Reshaping a minibinder against a bacterial ASCH domain

The target was a bacterial ASCH domain-containing protein, and the starting design was an 84-residue helical minibinder. All structures and outcomes here were computed predictions, untested by experiment.

Target sequence: MRALSIRQPWAWLVVNGYKNIENRTWSTNFRGRVYVHAGQRMVPDDYPEQRQYLASAGIVIPSTLDRGAIVGEVTITGCISASQSPWFCGPYGFTLEDPVAYEAPVPCRGQLGFFKVDELLFKR

Starting design: MSEAELRRQALEFKNRLLSDPEFRRRLRRAWRSGGSGVAIIYRDRNLLREFERFLAERGAGAYAEAIKAFVIIMLDLGRPSDDQ

Here is the predicted structure of the unmutated complex.
Amino acid sequence: MRALSIRQPWAWLVVNGYKNIENRTWSTNFRGRVYVHAGQRMVPDDYPEQRQYLASAGIVIPSTLDRGAIVGEVTITGCISASQSPWFCGPYGFTLEDPVAYEAPVPCRGQLGFFKVDELLFKR
Amino acid sequence: MSEAELRRQALEFKNRLLSDPEFRRRLRRAWRSGGSGVAIIYRDRNLLREFERFLAERGAGAYAEAIKAFVIIMLDLGRPSDDQ
Repeated sequence: MRALSIRQPWAWLVVNGYKNIENRTWSTNFRGRVYVHAGQRMVPDDYPEQRQYLASAGIVIPSTLDRGAIVGEVTITGCISASQSPWFCGPYGFTLEDPVAYEAPVPCRGQLGFFKVDELLFKR
Repeated sequence: MSEAELRRQALEFKNRLLSDPEFRRRLRRAWRSGGSGVAIIYRDRNLLREFERFLAERGAGAYAEAIKAFVIIMLDLGRPSDDQ
């Protein structure tokens, strides 16, 4: 199974089912299940306005977020270039369904694009 | 105007901006040059005039700063993860 690296807090929003579009600068024909890898970098470094905006809409992001790790999985169902969704900015958006958030992160380096992960990282 | 209505107005303007490929290119450039570059785009007099016109059409001029803030937040929340 491949992984896709997503920066926090977007990785958290995706695996917890709040954000169902992942914006990208490139398009893809890939459809299927991917691990969600939370990138090492957060953007912005401090995001109080975004947290407050989301909190007032009922979305409370934890004060501490996992980074440099696989934090869940999600299904990519499509790739769109236009949407009225509040989560879409484009130029491309991967449409996402069936998110799963893991209780414990699996430490892992990220890579650009879709990348393979050593499945032994997920052994008990 | 309720906060829900302000968010709806902001989303409508955001979507209008994103329909323009030139705006999309400027947005990406602003993100790449540093941080919250979206606010820098609102220094453009033509964009500000377009925003004021949008508000006038909807009788929302009194809420200009609130709606603008929501647009900026929404655009930054949609920043592509690979645009670093």

The binder's first helix reached from target Tyr53 and Ser56 to the target loop spanning Gln84 to Cys89. Its fifth helix lay against target Glu49, Gln50, Tyr53 and Leu54, while its tail ran past target Arg7, Trp10 and the stretch from Glu22 to Trp26. This design was the first lead, and each candidate was built on and compared with the current lead. Residues belong to the binder unless marked as the target's.

1. L18F and S81A changed Leu18, which rested on target Cys89, and Ser81, which hydrogen-bonded to target Glu22 and the target Arg7 backbone. What the pair produced was much weaker predicted binding. No reliable pose emerged, perhaps because alanine lacked serine's hydroxyl or phenylalanine crowded the loop.

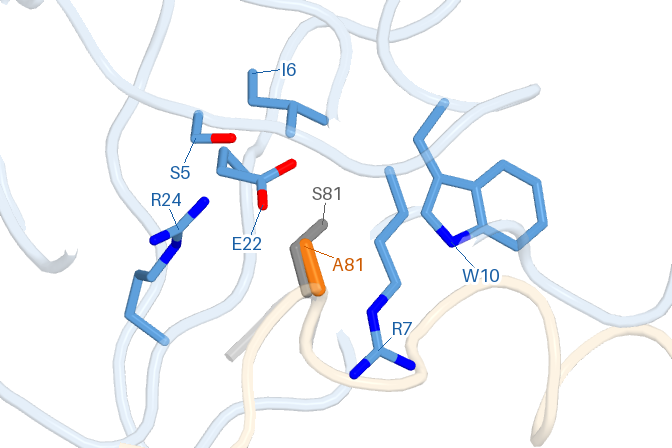
S81A near target Arg7 and Glu22, with the old side chain gray, the new one orange and target residues blue. Each close-up shows one of several predicted models, with close polar atoms joined by dashes; a bond that most other predictions lack is treated as absent in the text.

2. R79F and D82V replaced Arg79, which lay on target Trp10 near the like-charged target Arg7, and Asp82, which hydrogen-bonded to target Thr25 and Trp26. The predicted call was far worse. The binder's placement became uncertain, so any relief of charge repulsion may have been outweighed by lost hydrogen bonds.

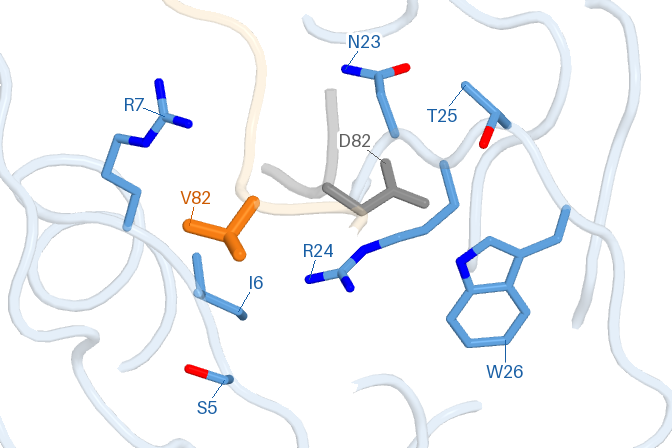
D82V beside target Arg24, Thr25 and Trp26.

3. R24V, L77F and D82L altered Arg24, which grazed target Cys89, Leu77, which nestled against target Gln50, Tyr53 and Leu54, and the hydrogen-bonding Asp82. For this variant, modelled binding strength shrank. Val24 made no lasting contact, Phe77 added target Trp87, and Leu82 leaned on target Arg7. Losing the aspartate's bonds plausibly cost more than the new packing repaid.

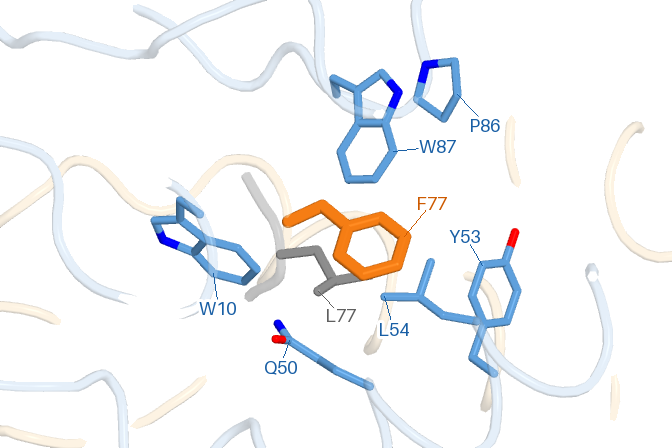
L77F among target Gln50, Tyr53, Leu54 and Trp87.

4. R7M and R24Y replaced Arg7, hydrogen-bonded to target Tyr53 and Ser56, and the lightly engaged Arg24. The predicted interaction suffered. Tyr24 reached target Gly90 and Pro91, while Met7 kept only the packing against target Tyr53. Lost hydrogen bonds, including those from Glu3 to target Ser56 and Lys14 to target Pro86, may have contributed.

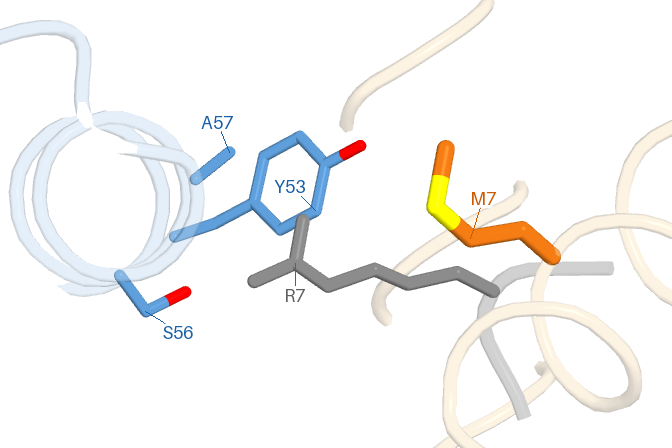
R7M near target Tyr53 and Ser56.

5. M74R and Q84M changed Met74, which touched target Tyr53, and Gln84, which touched target Arg7. Once they were introduced, the design became a weaker binder in the prediction. Arg74 shifted to target Pro86, Met84 hardly engaged, and Arg7 lost its packing on target Tyr53, suggesting a looser hold on that ring.

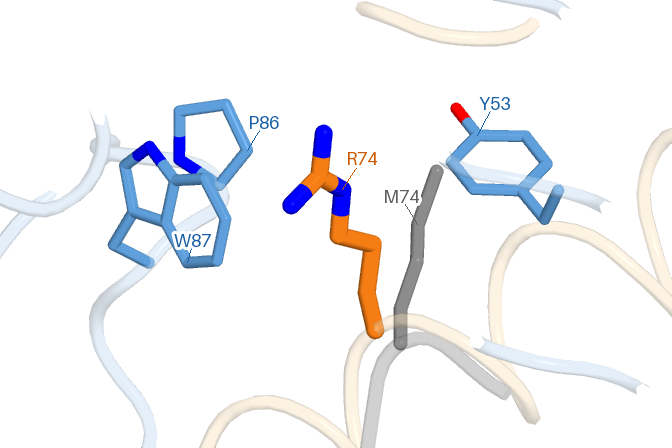
M74R near target Tyr53, Pro86 and Trp87.

6. L11M, L77Y and G78E altered Leu11 on target Pro86, Leu77 against the target helix, and Gly78, whose backbone hydrogen-bonded to target Asn23. They produced far weaker computed binding. There was no dependable pose to inspect, but larger, more polar residues at 77 and 78 may have fitted poorly.

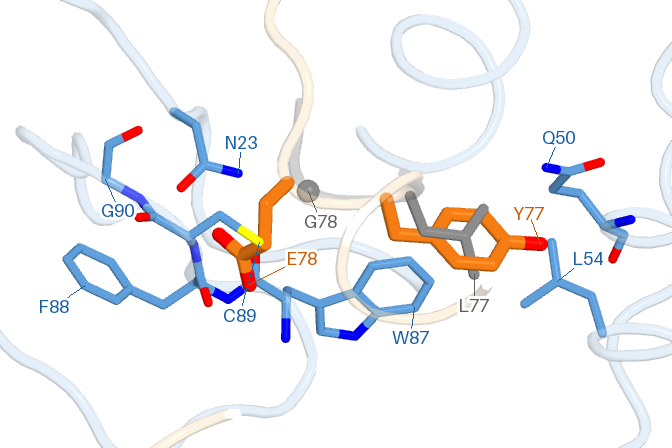
L77Y and G78E laid onto the earlier design's pose, near target Asn23, Leu54 and Trp87.

7. R7E and I73F reversed the charge of Arg7, beside target Tyr53, and enlarged Ile73, which sat against target Glu49, Gln50 and Tyr53. The prediction came out much worse. The binder could not be placed with confidence, possibly because both replacements disturbed the same target helix.

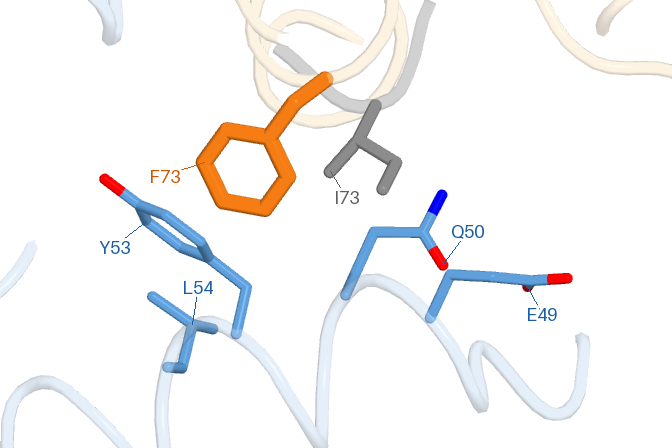
I73F facing target Glu49, Gln50 and Tyr53.

8. L11V and D76F trimmed Leu11, on target Pro86, and replaced Asp76, which only brushed target Trp10 and Gln50. Predicted binding strength grew, and this candidate became the current lead. Val11 touched target Gln84 and Pro86, Phe76 settled against target Val43 and Gln50, and Arg24 gained a hydrogen bond to the target Cys89 backbone. Exchanging a little-used charge for a packing ring probably helped, though neither replacement was tested alone.

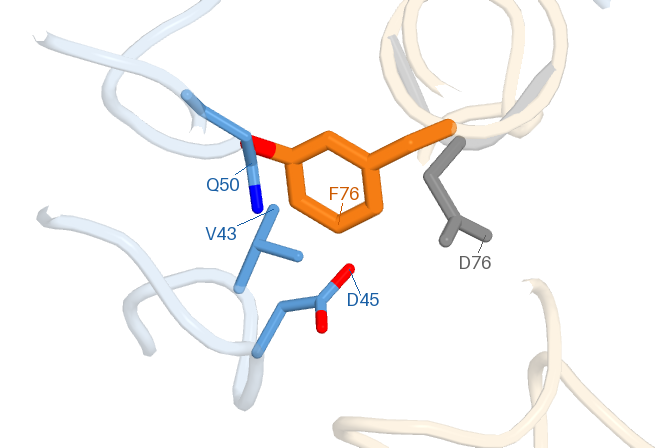
D76F near target Val43, Asp45 and Gln50.

9. R24W and D83Q changed that newly bonded Arg24 and Asp83, which now had no regular partner. The modelled interaction suffered badly. Trp24 lay on target Gly90 and Pro91, and Gln83 met target Thr25. Losing arginine's bond may have mattered, but the contacts did not explain so large a drop.

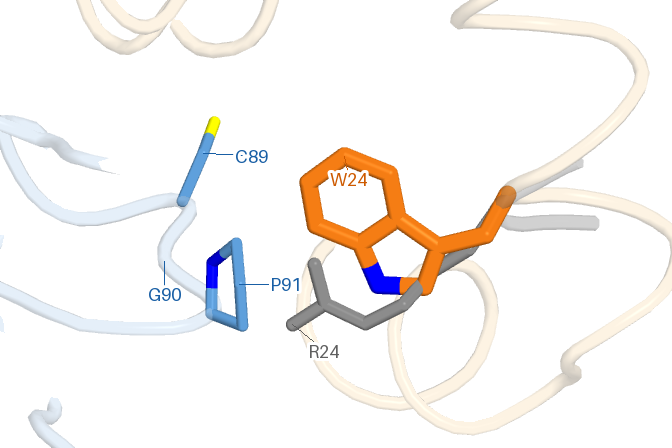
R24W beside target Cys89, Gly90 and Pro91.

10. R7Q, V38A and I40L replaced residues that had no persistent target contact in the current lead. With them, the design became a tighter predicted binder and took over as lead. Gln7 hydrogen-bonded to target Tyr53, while Ala38 and Leu40 remained unengaged. Phe76 gained target Tyr47 and Leu77 regained target Leu54, so part of the benefit may have been indirect.

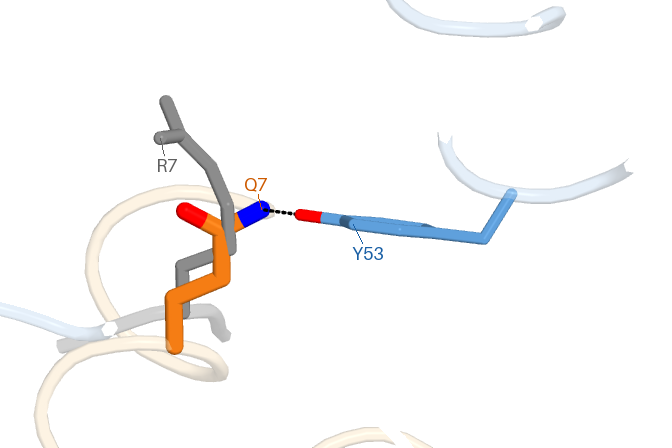
R7Q next to target Tyr53.

11. N15Y and G78Y replaced Asn15, hydrogen-bonded to the target Ser83 backbone, and Gly78, bonded to target Asn23. The result was much weaker predicted binding. No trustworthy pose remained; a tyrosine may have lacked room where glycine had been, or asparagine's bond may have been missed.

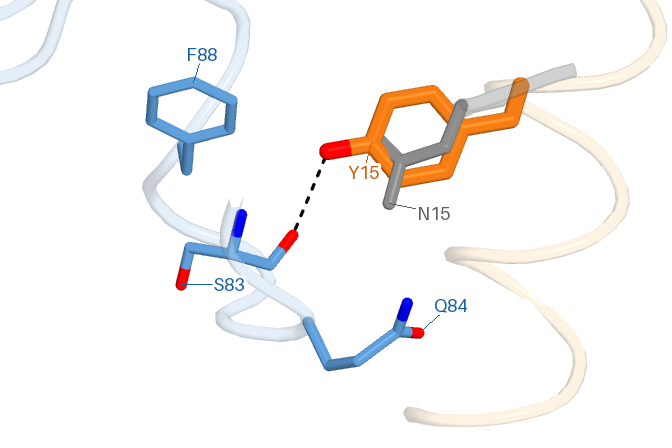
N15Y near target Ser83, Gln84 and Phe88.

12. V11Q and K14I altered Val11, on target Gln84 and Pro86, and Lys14, which bonded to the backbone of target Ser85 and Phe88. The computed verdict was far worse. The pose was unresolved, but a likely factor was that isoleucine's side chain could not donate hydrogen bonds to backbone carbonyls.

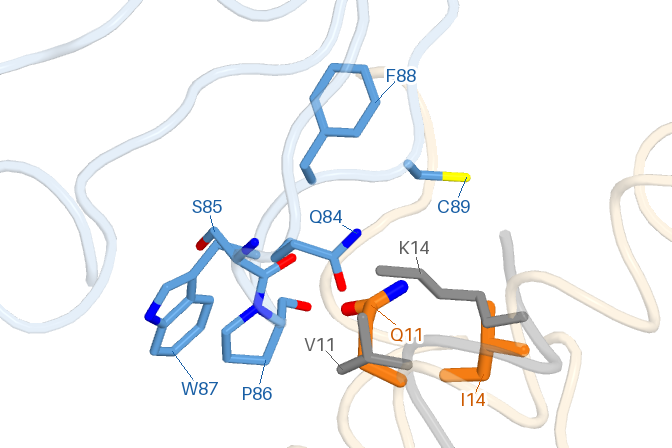
V11Q and K14I along the target loop from Gln84 to Cys89.

13. L77F and D82S changed Leu77, now against target Leu54 and Trp87, and Asp82, still bonded to target Thr25 and Trp26. Expected binding strength shrank. Phe77 added target Leu13, Gln50 and Tyr53, but Ser82 merely skimmed target Arg24. As in candidate 3, broader packing apparently failed to make up for the aspartate, although the ring itself might also have been a burden.

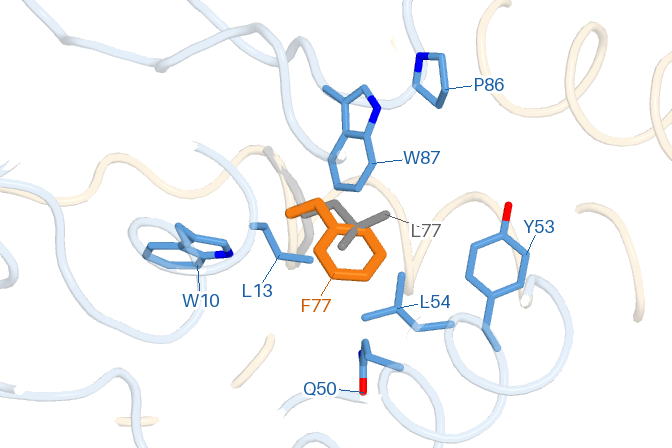
L77F among target Leu13, Tyr53, Leu54 and Trp87.

14. L18A and Q84R replaced Leu18, on target Cys89, and Gln84, on target Arg7. The predicted interaction suffered greatly. Ala18 scarcely reached its partner and Arg84 had no stable contact, consistent with lost hydrophobic packing and repulsion between arginines.

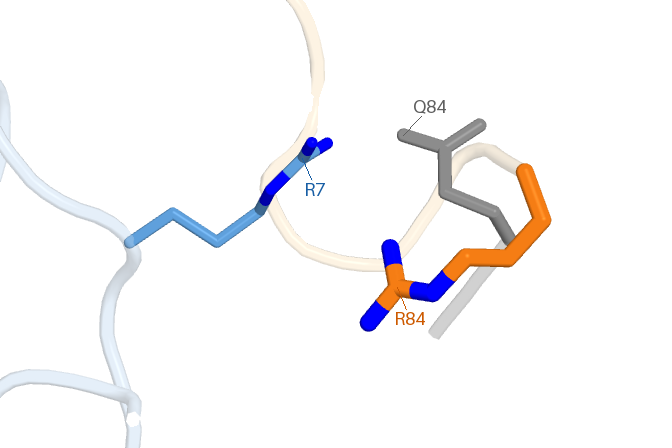
Q84R near target Arg7.

15. Q7R and L75M reverted Gln7, hydrogen-bonded to target Tyr53, and changed Leu75, which grazed target Cys89. Once both were in, the design became a much weaker binder in the model. Arg7 only brushed target Tyr53 and Ala57, and Met75 stayed marginal. The lost bond may have counted, though the size of the drop remained unexplained.

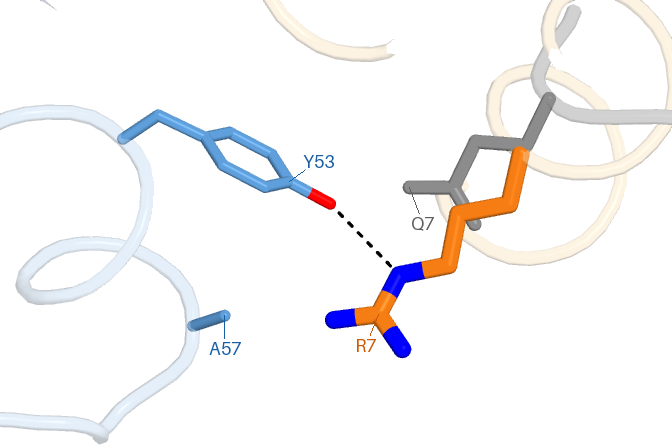
Q7R near target Tyr53 and Ala57.

16. V11T, G78Y and R79T altered Val11 on the target loop, Gly78 at target Asn23, and Arg79 on target Trp10. They yielded far weaker predicted binding. No convincing pose appeared, as with every replacement of Gly78, hinting that glycine's small size or backbone freedom mattered.

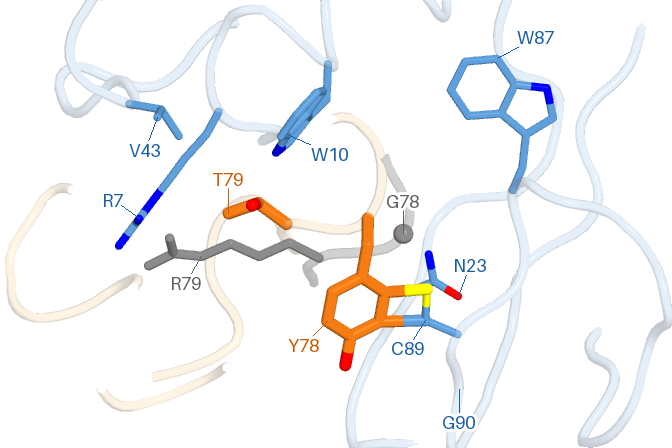
R79T and G78Y near target Arg7, Trp10 and Asn23.

17. I73S and P80E replaced Ile73, resting on target Tyr53, and Pro80, against target Asn23 and Arg24. The predicted call was better, and both were kept. Ser73 hydrogen-bonded to the backbone of target Gln50 and Tyr53, Glu80 added target Thr25, and Ser36 bonded to target Gln50. Gln7 moved its hydrogen bond to target Ser56. The small serine may have let the helices draw closer, though its share could not be separated from the glutamate's.

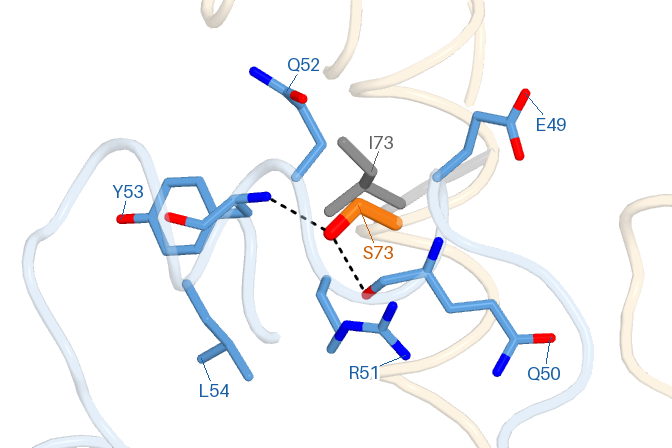
I73S against target Gln50, Gln52 and Tyr53.

Candidate 17 was the best design overall, carrying R7Q, L11V, V38A, I40L, I73S, D76F and P80E. It was predicted to bind far better than the start, with a confidently modelled interface.

Final design: MSEAELQRQAVEFKNRLLSDPEFRRRLRRAWRSGGSGAALIYRDRNLLREFERFLAERGAGAYAEAIKAFVISMLFLGRESDDQ

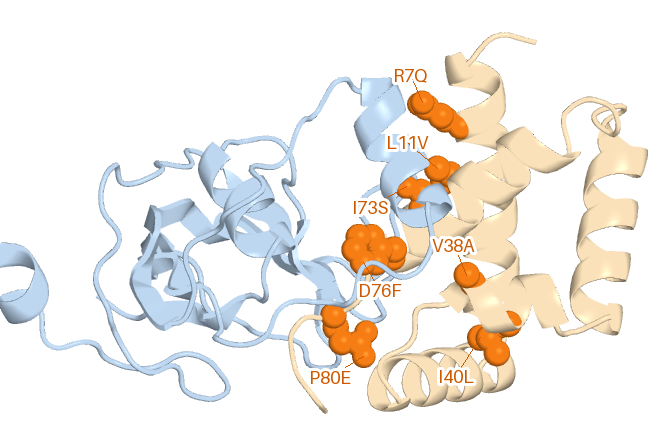
The final complex, with the target pale blue, the binder pale orange and side chains that differ from the start as orange spheres.

Because replacements always came in groups, preferences at single positions remained inferences. Along the target helix around Tyr53, the predictions favored glutamine at 7, a small hydroxyl-bearing residue at 73 and leucine at 77, with an aromatic ring at 76 reaching target Val43. Along the target loop from Ser83 to Pro91, they favored aliphatic packing from Val11 and Leu18, plus Lys14, Asn15 and Arg24 as hydrogen-bond donors to the target backbone.

In and just before the tail, they favored glycine at 78 beside target Asn23, serine at 81 for target Glu22, and aspartate at 82 for target Thr25 and Trp26. They disfavored designs that put bulk at 78, added positive charge near target Arg7, or traded established hydrogen bonds for hydrophobic side chains, even when those made new contacts.